The target is a heme oxygenase from Acidobacteriota, a member of the enzyme family that breaks down heme.

Target sequence: MSIMQRLKEATRKQHEELEQAVDLMSETLSIEDYKSKLLKFYRFYSFIEPRLASFEWDLFGYDFPKRRKLPLLLKDLQSLDIMNEAKKLEGWEGLPDLNGSIGKAFGCLYVLEGANLGGQVISRHLKLRLGLDESNGAAFFSGYGKETATAWKEFGIILENFASEYQNDEEIISGANETFEGFARCFRETYVLDLKI

Starting binder, a 78-residue minibinder: MKEKIEKVKEAYEELVNSPTFYDDNPSDENHETQIALATLLVEIDPNMSFSDAEELAFLKYPEEVYKILNEALEKEDQ

Backbone model:
Amino acid sequence: MSIMQRLKEATRKQHEELEQAVDLMSETLSIEDYKSKLLKFYRFYSFIEPRLASFEWDLFGYDFPKRRKLPLLLKDLQSLDIMNEAKKLEGWEGLPDLNGSIGKAFGCLYVLEGANLGGQVISRHLKLRLGLDESNGAAFFSGYGKETATAWKEFGIILENFASEYQNDEEIISGANETFEGFARCFRETYVLDLKI
Amino acid sequence: MKEKIEKVKEAYEELVNSPTFYDDNPSDENHETQIALATLLVEIDPNMSFSDAEELAFLKYPEEVYKILNEALEKEDQ
């Protein structure tokens, strides 16, 4: 069984729970609901992307600078005029703990790259309900656009080649599980006193 | 709902039968068809995650897509 298949089976429940917690498909979605969710994505990505940046991704053919999502989140926060709220969320620490492990880092990337699947459905909903697109607050969910399938297939090949060479599936799966737990924790943690938008 | 499923299925059949169906980068029109399909899959199957729907629609699984759409059409006829 390939690492991609093992990861999908090992993380299916956590993935489904995260999609439910994100909860952006309501027909009554408000701009304030969206802003709240976007700030939670910012909190998590501002924690994890600097840590992922410490790895030498070029050795594996993964173009980390091109695939970063934090710049898209920052663009959206500026468009929606919530940068001050976002700055209050910096410094959050949680999971995953990558601890210099490239295997756990690949597991983390599986979760982040997999989150782009589903983003096109959400992006369409944001346009229809709130009038948002990549230019005015929904750059993060617009993600790879028409290149979504290509981006996912390319990542899958990179991950499968890595796992085949390093024979470290358990470390990769551990990283993915910790990443989903970190996402869930980040979304559950309240900051009601700080969410005055 | 029956009419919505039939319209999306017809658009998808046109896409699948095109000579460029297996190209990695779709035209804007084909991409809109893929998004419409993924949206419909989520609407008609309560167990369909957004990521599974996009995987089915974007990564070229026409036989599985047809099975799901045809089962949904049969249910609408009951």

The site spans the target's helical residues Lys8, His15 and Glu19, loop residue Met25, and the stretches from Asn116 to Arg124 and Gly145 to Lys153. The binder meets it with its second and third helices and the loop before the second. All structures and binding outcomes here are computed, not measured. Each design changes the incumbent, the best binder so far.

The histidine 31 to glutamine variant is predicted to be a much weaker binder. His31, on the second helix, hydrogen-bonds to target Gln120 and rests against Gly145 and Lys146. With glutamine, the binder cannot be placed reliably. Glutamine can also hydrogen-bond, so the ring's shape may be what matters.

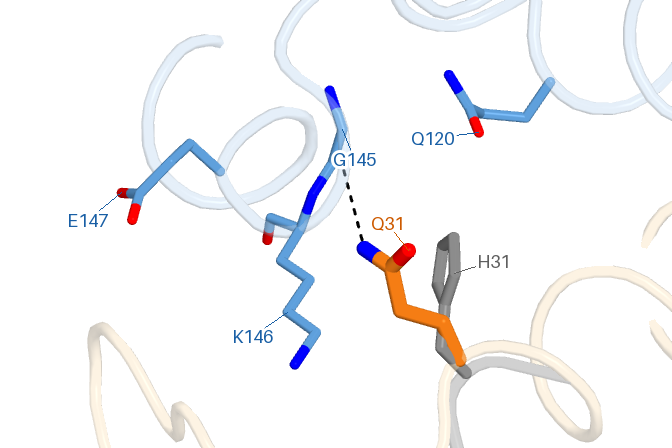
Histidine 31 to glutamine near target Gln120, Gly145 and Lys146, with the old side chain gray, the new orange and target residues blue. Throughout, dashed lines are the polar contacts of just the one model drawn; the description keeps to bonds found in a majority of the models.

With histidine 31 to serine, threonine 39 to tyrosine and serine 49 to aspartate, affinity is expected to fall sharply. No dependable complex emerges. The ring is lost again, bulk arrives beside target Val121 and Arg124, and an acid approaches target Glu19; any could contribute.

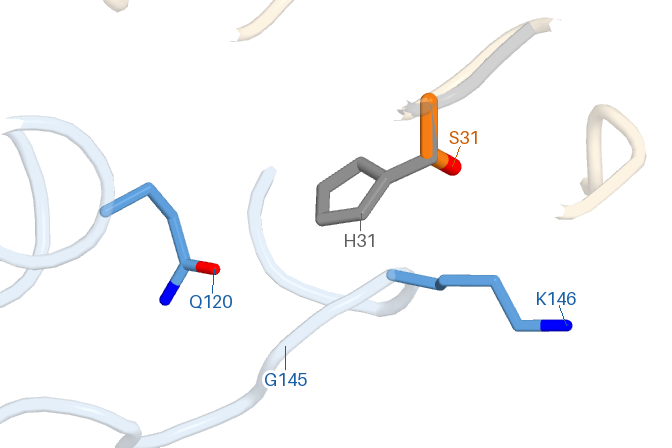
Histidine 31 to serine, overlaid on the incumbent's pose, near target Gln120, Gly145 and Lys146.

Calculations indicate that aspartate 24 to asparagine, phenylalanine 50 to lysine and glutamate 54 to lysine together strongly disfavor binding. The binder's position becomes uncertain. In the incumbent, Asp24 pairs with target Lys153, while Phe50 on the third helix covers target Met25, Gly118 and Ile122. Glu54 hydrogen-bonds to the target backbone from Gly118 to Val121. Backbone amides suit a carboxylate, so lysine there is a likely, though unisolated, culprit.

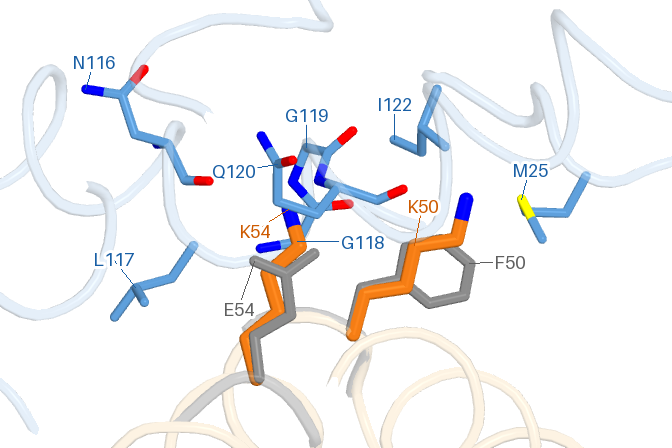
Glutamate 54 to lysine and phenylalanine 50 to lysine, overlaid on the incumbent's pose, near target Met25 and Asn116 to Gln120.

The aspartate 24 to glutamine design is modelled as a weaker binder. This loop residue trades its salt bridge with target Lys153 for contact and a backbone hydrogen bond with Thr150, while binder Ser51 loses its bond to target Glu19. The exchange apparently does not pay in this setting.

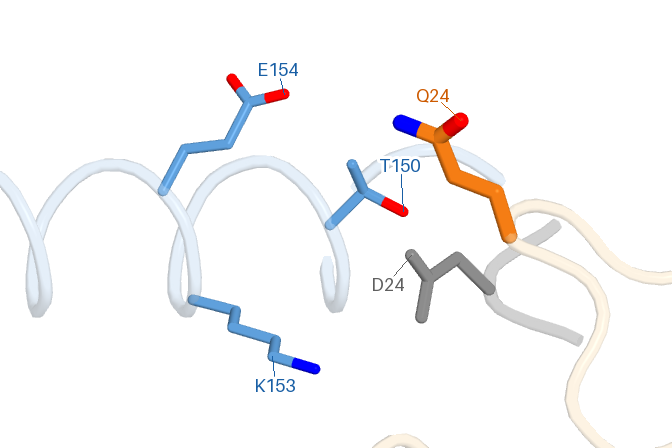
Aspartate 24 to glutamine beside target Thr150, Lys153 and Glu154.

Changing threonine 39 to phenylalanine is predicted to lower affinity. Threonine, on the second helix, only grazes the target, whereas the ring lies against target Met25, Val121 and Arg124. However, hydrogen bonds from binder Phe50 to target Glu19 and binder Ser51 to target His15 disappear, suggesting that the bulk displaces the third helix.

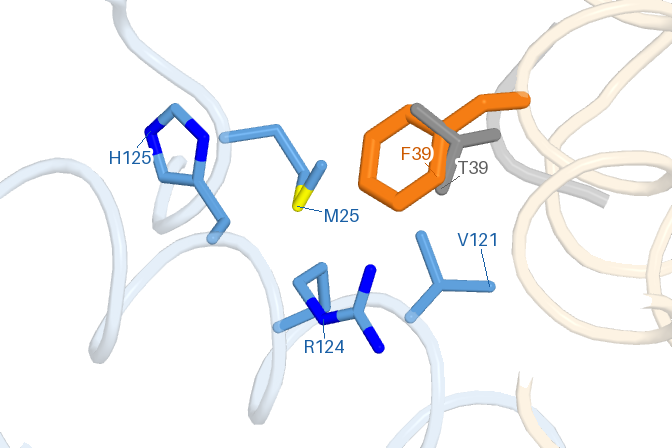
Threonine 39 to phenylalanine among target Met25, Val121, Arg124 and His125.

Alanine 38 to serine is calculated to disfavor complex formation. Both side chains just brush target Val121, but binder Glu54 loses its side-on contact with that valine. A hydroxyl may be unwelcome beside this nonpolar surface, despite a new salt bridge between binder Glu32 and target Arg124.

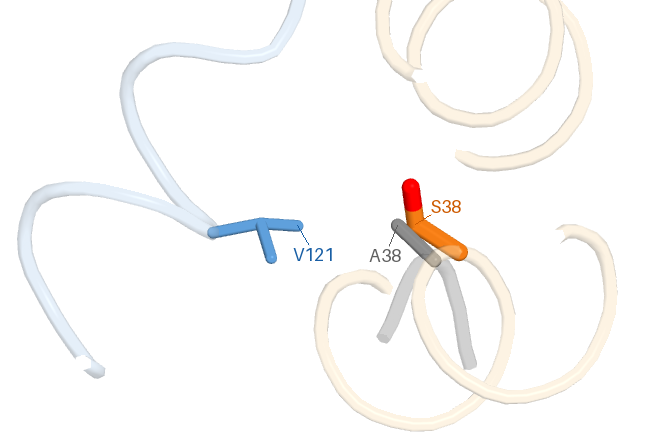
Alanine 38 to serine next to target Val121.

The isoleucine 35 to valine variant appears in the model to be a stronger binder. Valine keeps the second helix against target Gln120 and Arg124, and binder His31 now also leans on Gln120. The shorter side chain may fit more comfortably, though the contacts differ too little to say. This design becomes the incumbent.

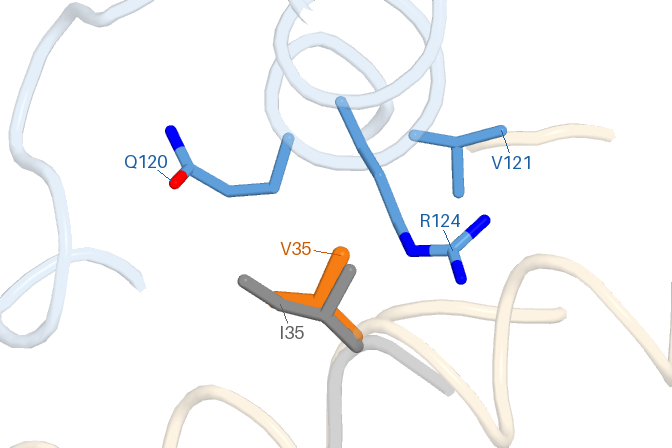
Isoleucine 35 to valine facing target Gln120, Val121 and Arg124.

With alanine 36 to glycine, affinity is expected to stay about the same. Alanine has no lasting contact and glycine merely skims target Arg124, consistent with a peripheral position. The change is not kept.

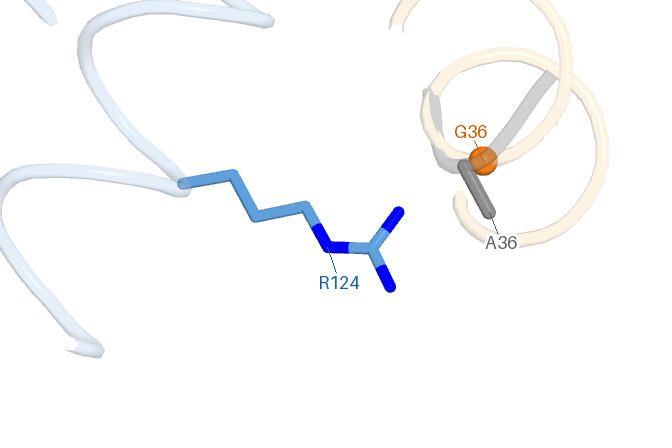
Alanine 36 to glycine near target Arg124.

Threonine 39 to aspartate, serine 51 to tyrosine and glutamate 54 to tyrosine together are computed to disfavor binding heavily. The resulting arrangement is too uncertain to interpret. Ser51 had fitted against target His15 and Leu117, bonding to His15 and Glu19. Two large rings plausibly crowd this region, and Glu54's carboxylate is again gone.

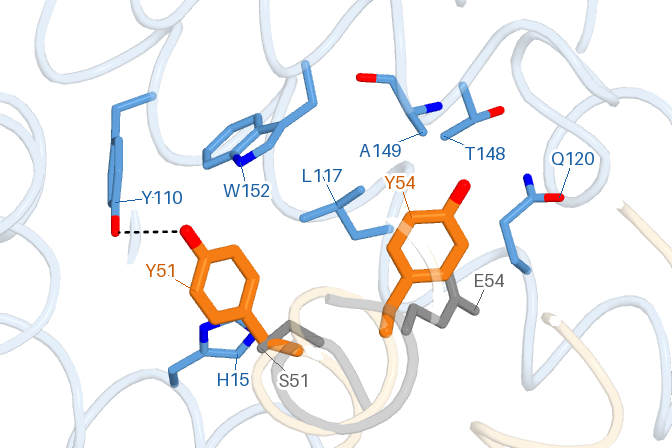
Glutamate 54 to tyrosine and serine 51 to tyrosine near target His15, Leu117, Gln120 and Trp152.

The design combining aspartate 24 to glutamine, phenylalanine 50 to glutamine and serine 51 to glutamate is predicted to bind more weakly. Gln24 has no steady partner. Gln50 touches target Glu19 but abandons the nonpolar patch, while Glu51 reaches target Lys8 and keeps the His15 bond. Binder Glu54 loses its bonds to target Gly119 and Gln120 and sits near the like-charged Glu19, which may explain the decline.

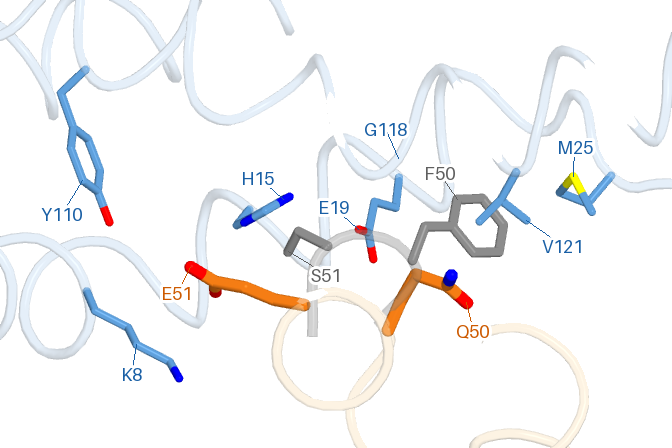
Serine 51 to glutamate and phenylalanine 50 to glutamine near target Lys8, His15, Glu19 and Met25.

Changing phenylalanine 50 to proline is expected to raise affinity. Proline retains contact with target Met25, Gly118 and Ile122 and adds Val121. It gives up the backbone bond to target Glu19, having no amide hydrogen, but binder Ser49 now bonds to that glutamate. A compact nonpolar ring seems to suit the patch, and proline is often comfortable at the start of a helix. This is the new incumbent.

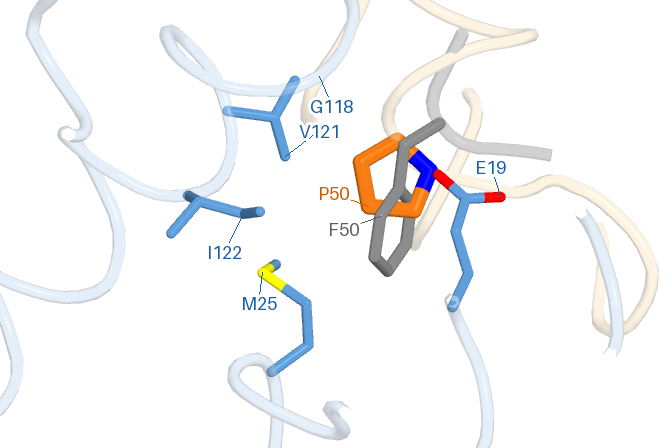
Phenylalanine 50 to proline among target Glu19, Met25, Gly118, Val121 and Ile122.

Calculations indicate that valine 35 to glutamate strongly disfavors the complex. Glutamate forms a salt bridge with target Arg124 but leaves Gln120, and binder Asp24, Pro26 and His31 lose interactions with target Thr150, Lys146 and Gln120, respectively. The charge pair seems a poor substitute for a snug nonpolar fit.

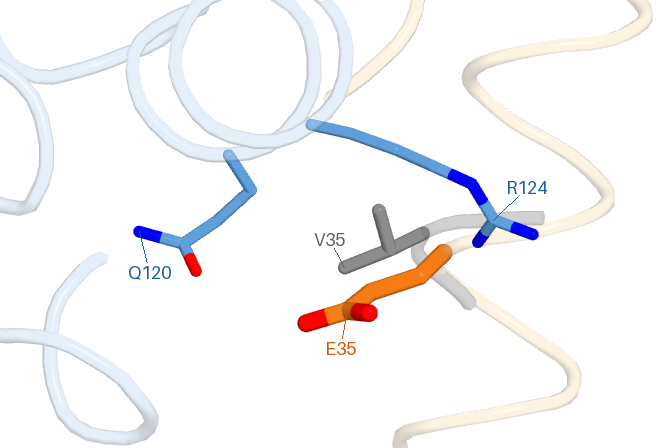
Valine 35 to glutamate beside target Gln120 and Arg124.

The variant with glutamine 34 to methionine, alanine 36 to serine and threonine 39 to valine is modelled as a stronger binder. Position 34 stays clear of the target, and position 36 still only skirts target Arg124. Val39 keeps threonine's contact with that arginine and adds target Val121. Swapping a hydroxyl for a methyl could explain the gain, but no design isolates it. Binder His31 loses its hydrogen bond to target Gln120, so that bond appears dispensable. All three changes enter the incumbent.

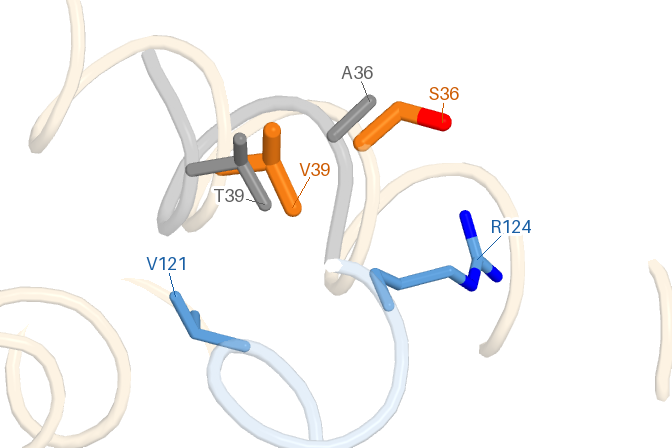
Threonine 39 to valine and alanine 36 to serine near target Val121 and Arg124.

With asparagine 25 to histidine, affinity is expected to hold steady. The binder's loop goes from faint contact with target Glu147 and Thr150 to resting against and hydrogen-bonding with Glu147. Water may compete for this bond, and the incumbent stands.

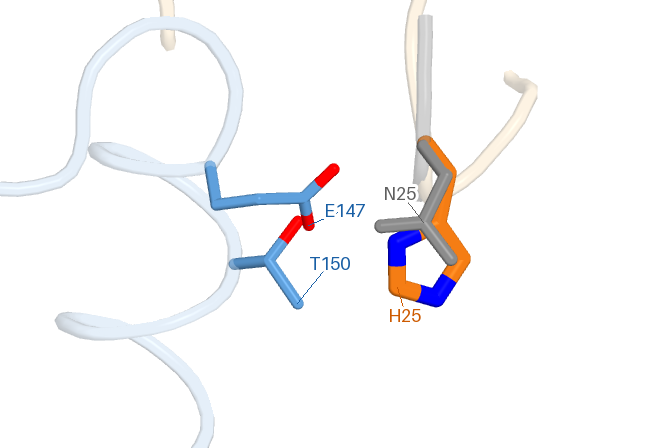
Asparagine 25 to histidine beside target Glu147 and Thr150.

Proline 26 to methionine, serine 27 to aspartate and leucine 59 to lysine together are calculated to weaken binding greatly. Met26 retains little of proline's contact with target Lys146, and Asp27 finds no partner. Lys59, on the third helix, forfeits leucine's hold on target Ala149 and Trp152. Losing nonpolar contact in both places is a plausible cause.

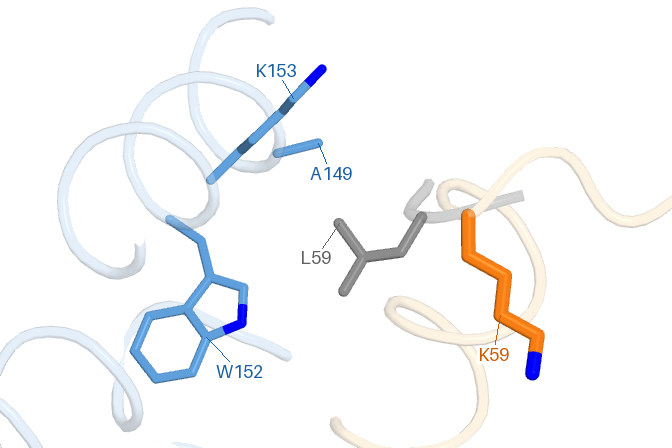
Leucine 59 to lysine near target Ala149, Trp152 and Lys153.

Aspartate 24 to glutamine, made in the current incumbent, is predicted to bind about equally well. Both residues form a backbone hydrogen bond with target Thr150. Aspartate no longer pairs with target Lys153, which may be why replacing it now costs little. The incumbent is retained.

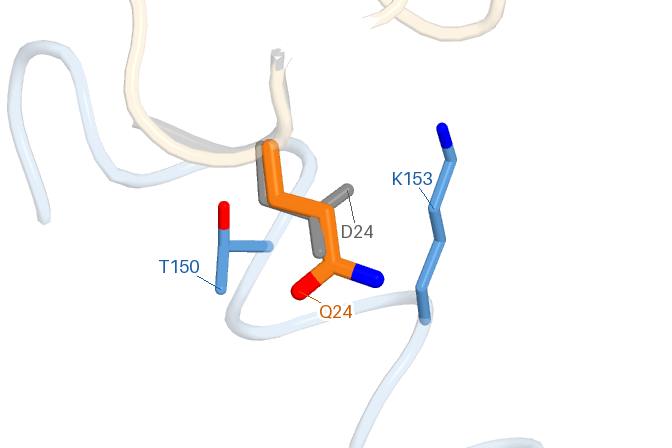
Aspartate 24 to glutamine near target Thr150 and Lys153.

With glutamate 32 to aspartate, valine 35 to isoleucine and valine 39 to alanine, affinity is predicted to drop steeply. The shorter Asp32 loses the salt bridge to target Arg124, Ile35 loses target Gln120, and Ala39 loses target Val121. Binder His31 also slips off Gln120. The second helix appears to loosen, though the blame cannot be divided.

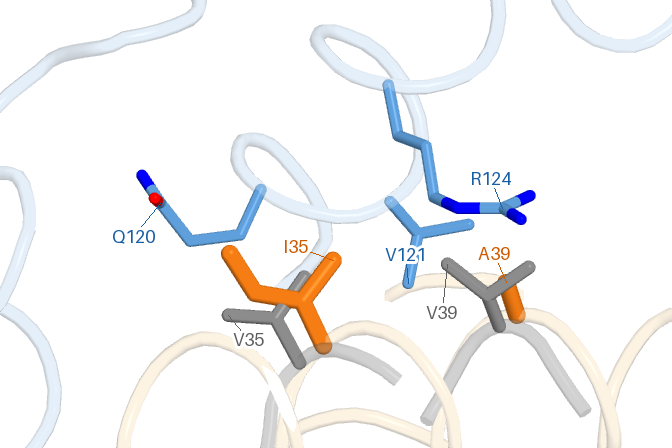
Valine 35 to isoleucine and valine 39 to alanine facing target Gln120, Val121 and Arg124.

The best design carries glutamine 34 to methionine, isoleucine 35 to valine, alanine 36 to serine, threonine 39 to valine and phenylalanine 50 to proline. It is predicted to bind far better than the start, with a confidently modelled interface.

Final sequence: MKEKIEKVKEAYEELVNSPTFYDDNPSDENHETMVSLAVLLVEIDPNMSPSDAEELAFLKYPEEVYKILNEALEKEDQ

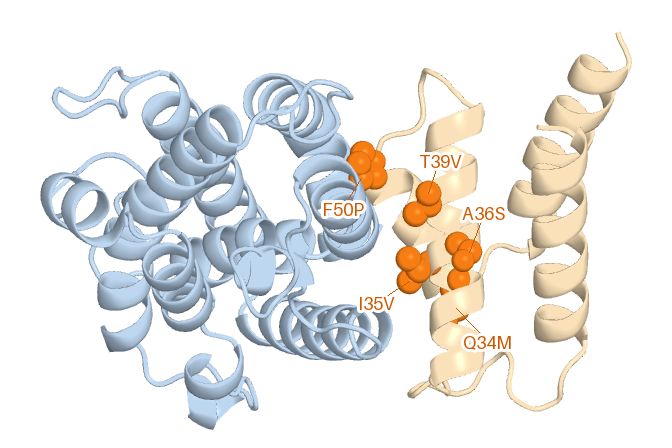
The whole final complex, with the target pale blue, the binder pale orange and side chains differing from the start as orange spheres.

The predictions favor compact nonpolar side chains around target Gln120 to Arg124: valine at binder position 35, proline at 50 and, less certainly, valine at 39. They favor keeping His31 against target Gln120 and Lys146, and alanine at 38. Group changes also support Glu54 against the target's Gly118 to Val121 backbone, a small Ser51, Pro26 on target Lys146, and Leu59 on target Ala149 and Trp152. Binder Phe58 rests on target Gln120 and Thr148, while acids at 28, 32 and 55 pair with target Lys146, Arg124 and Lys8; none of these was tested alone. Positions 25 and 36 look more tolerant, as does 24 when it has no salt bridge. The predictions argue against aromatic bulk at 39, glutamate at 35, and any added contact that costs the established ones.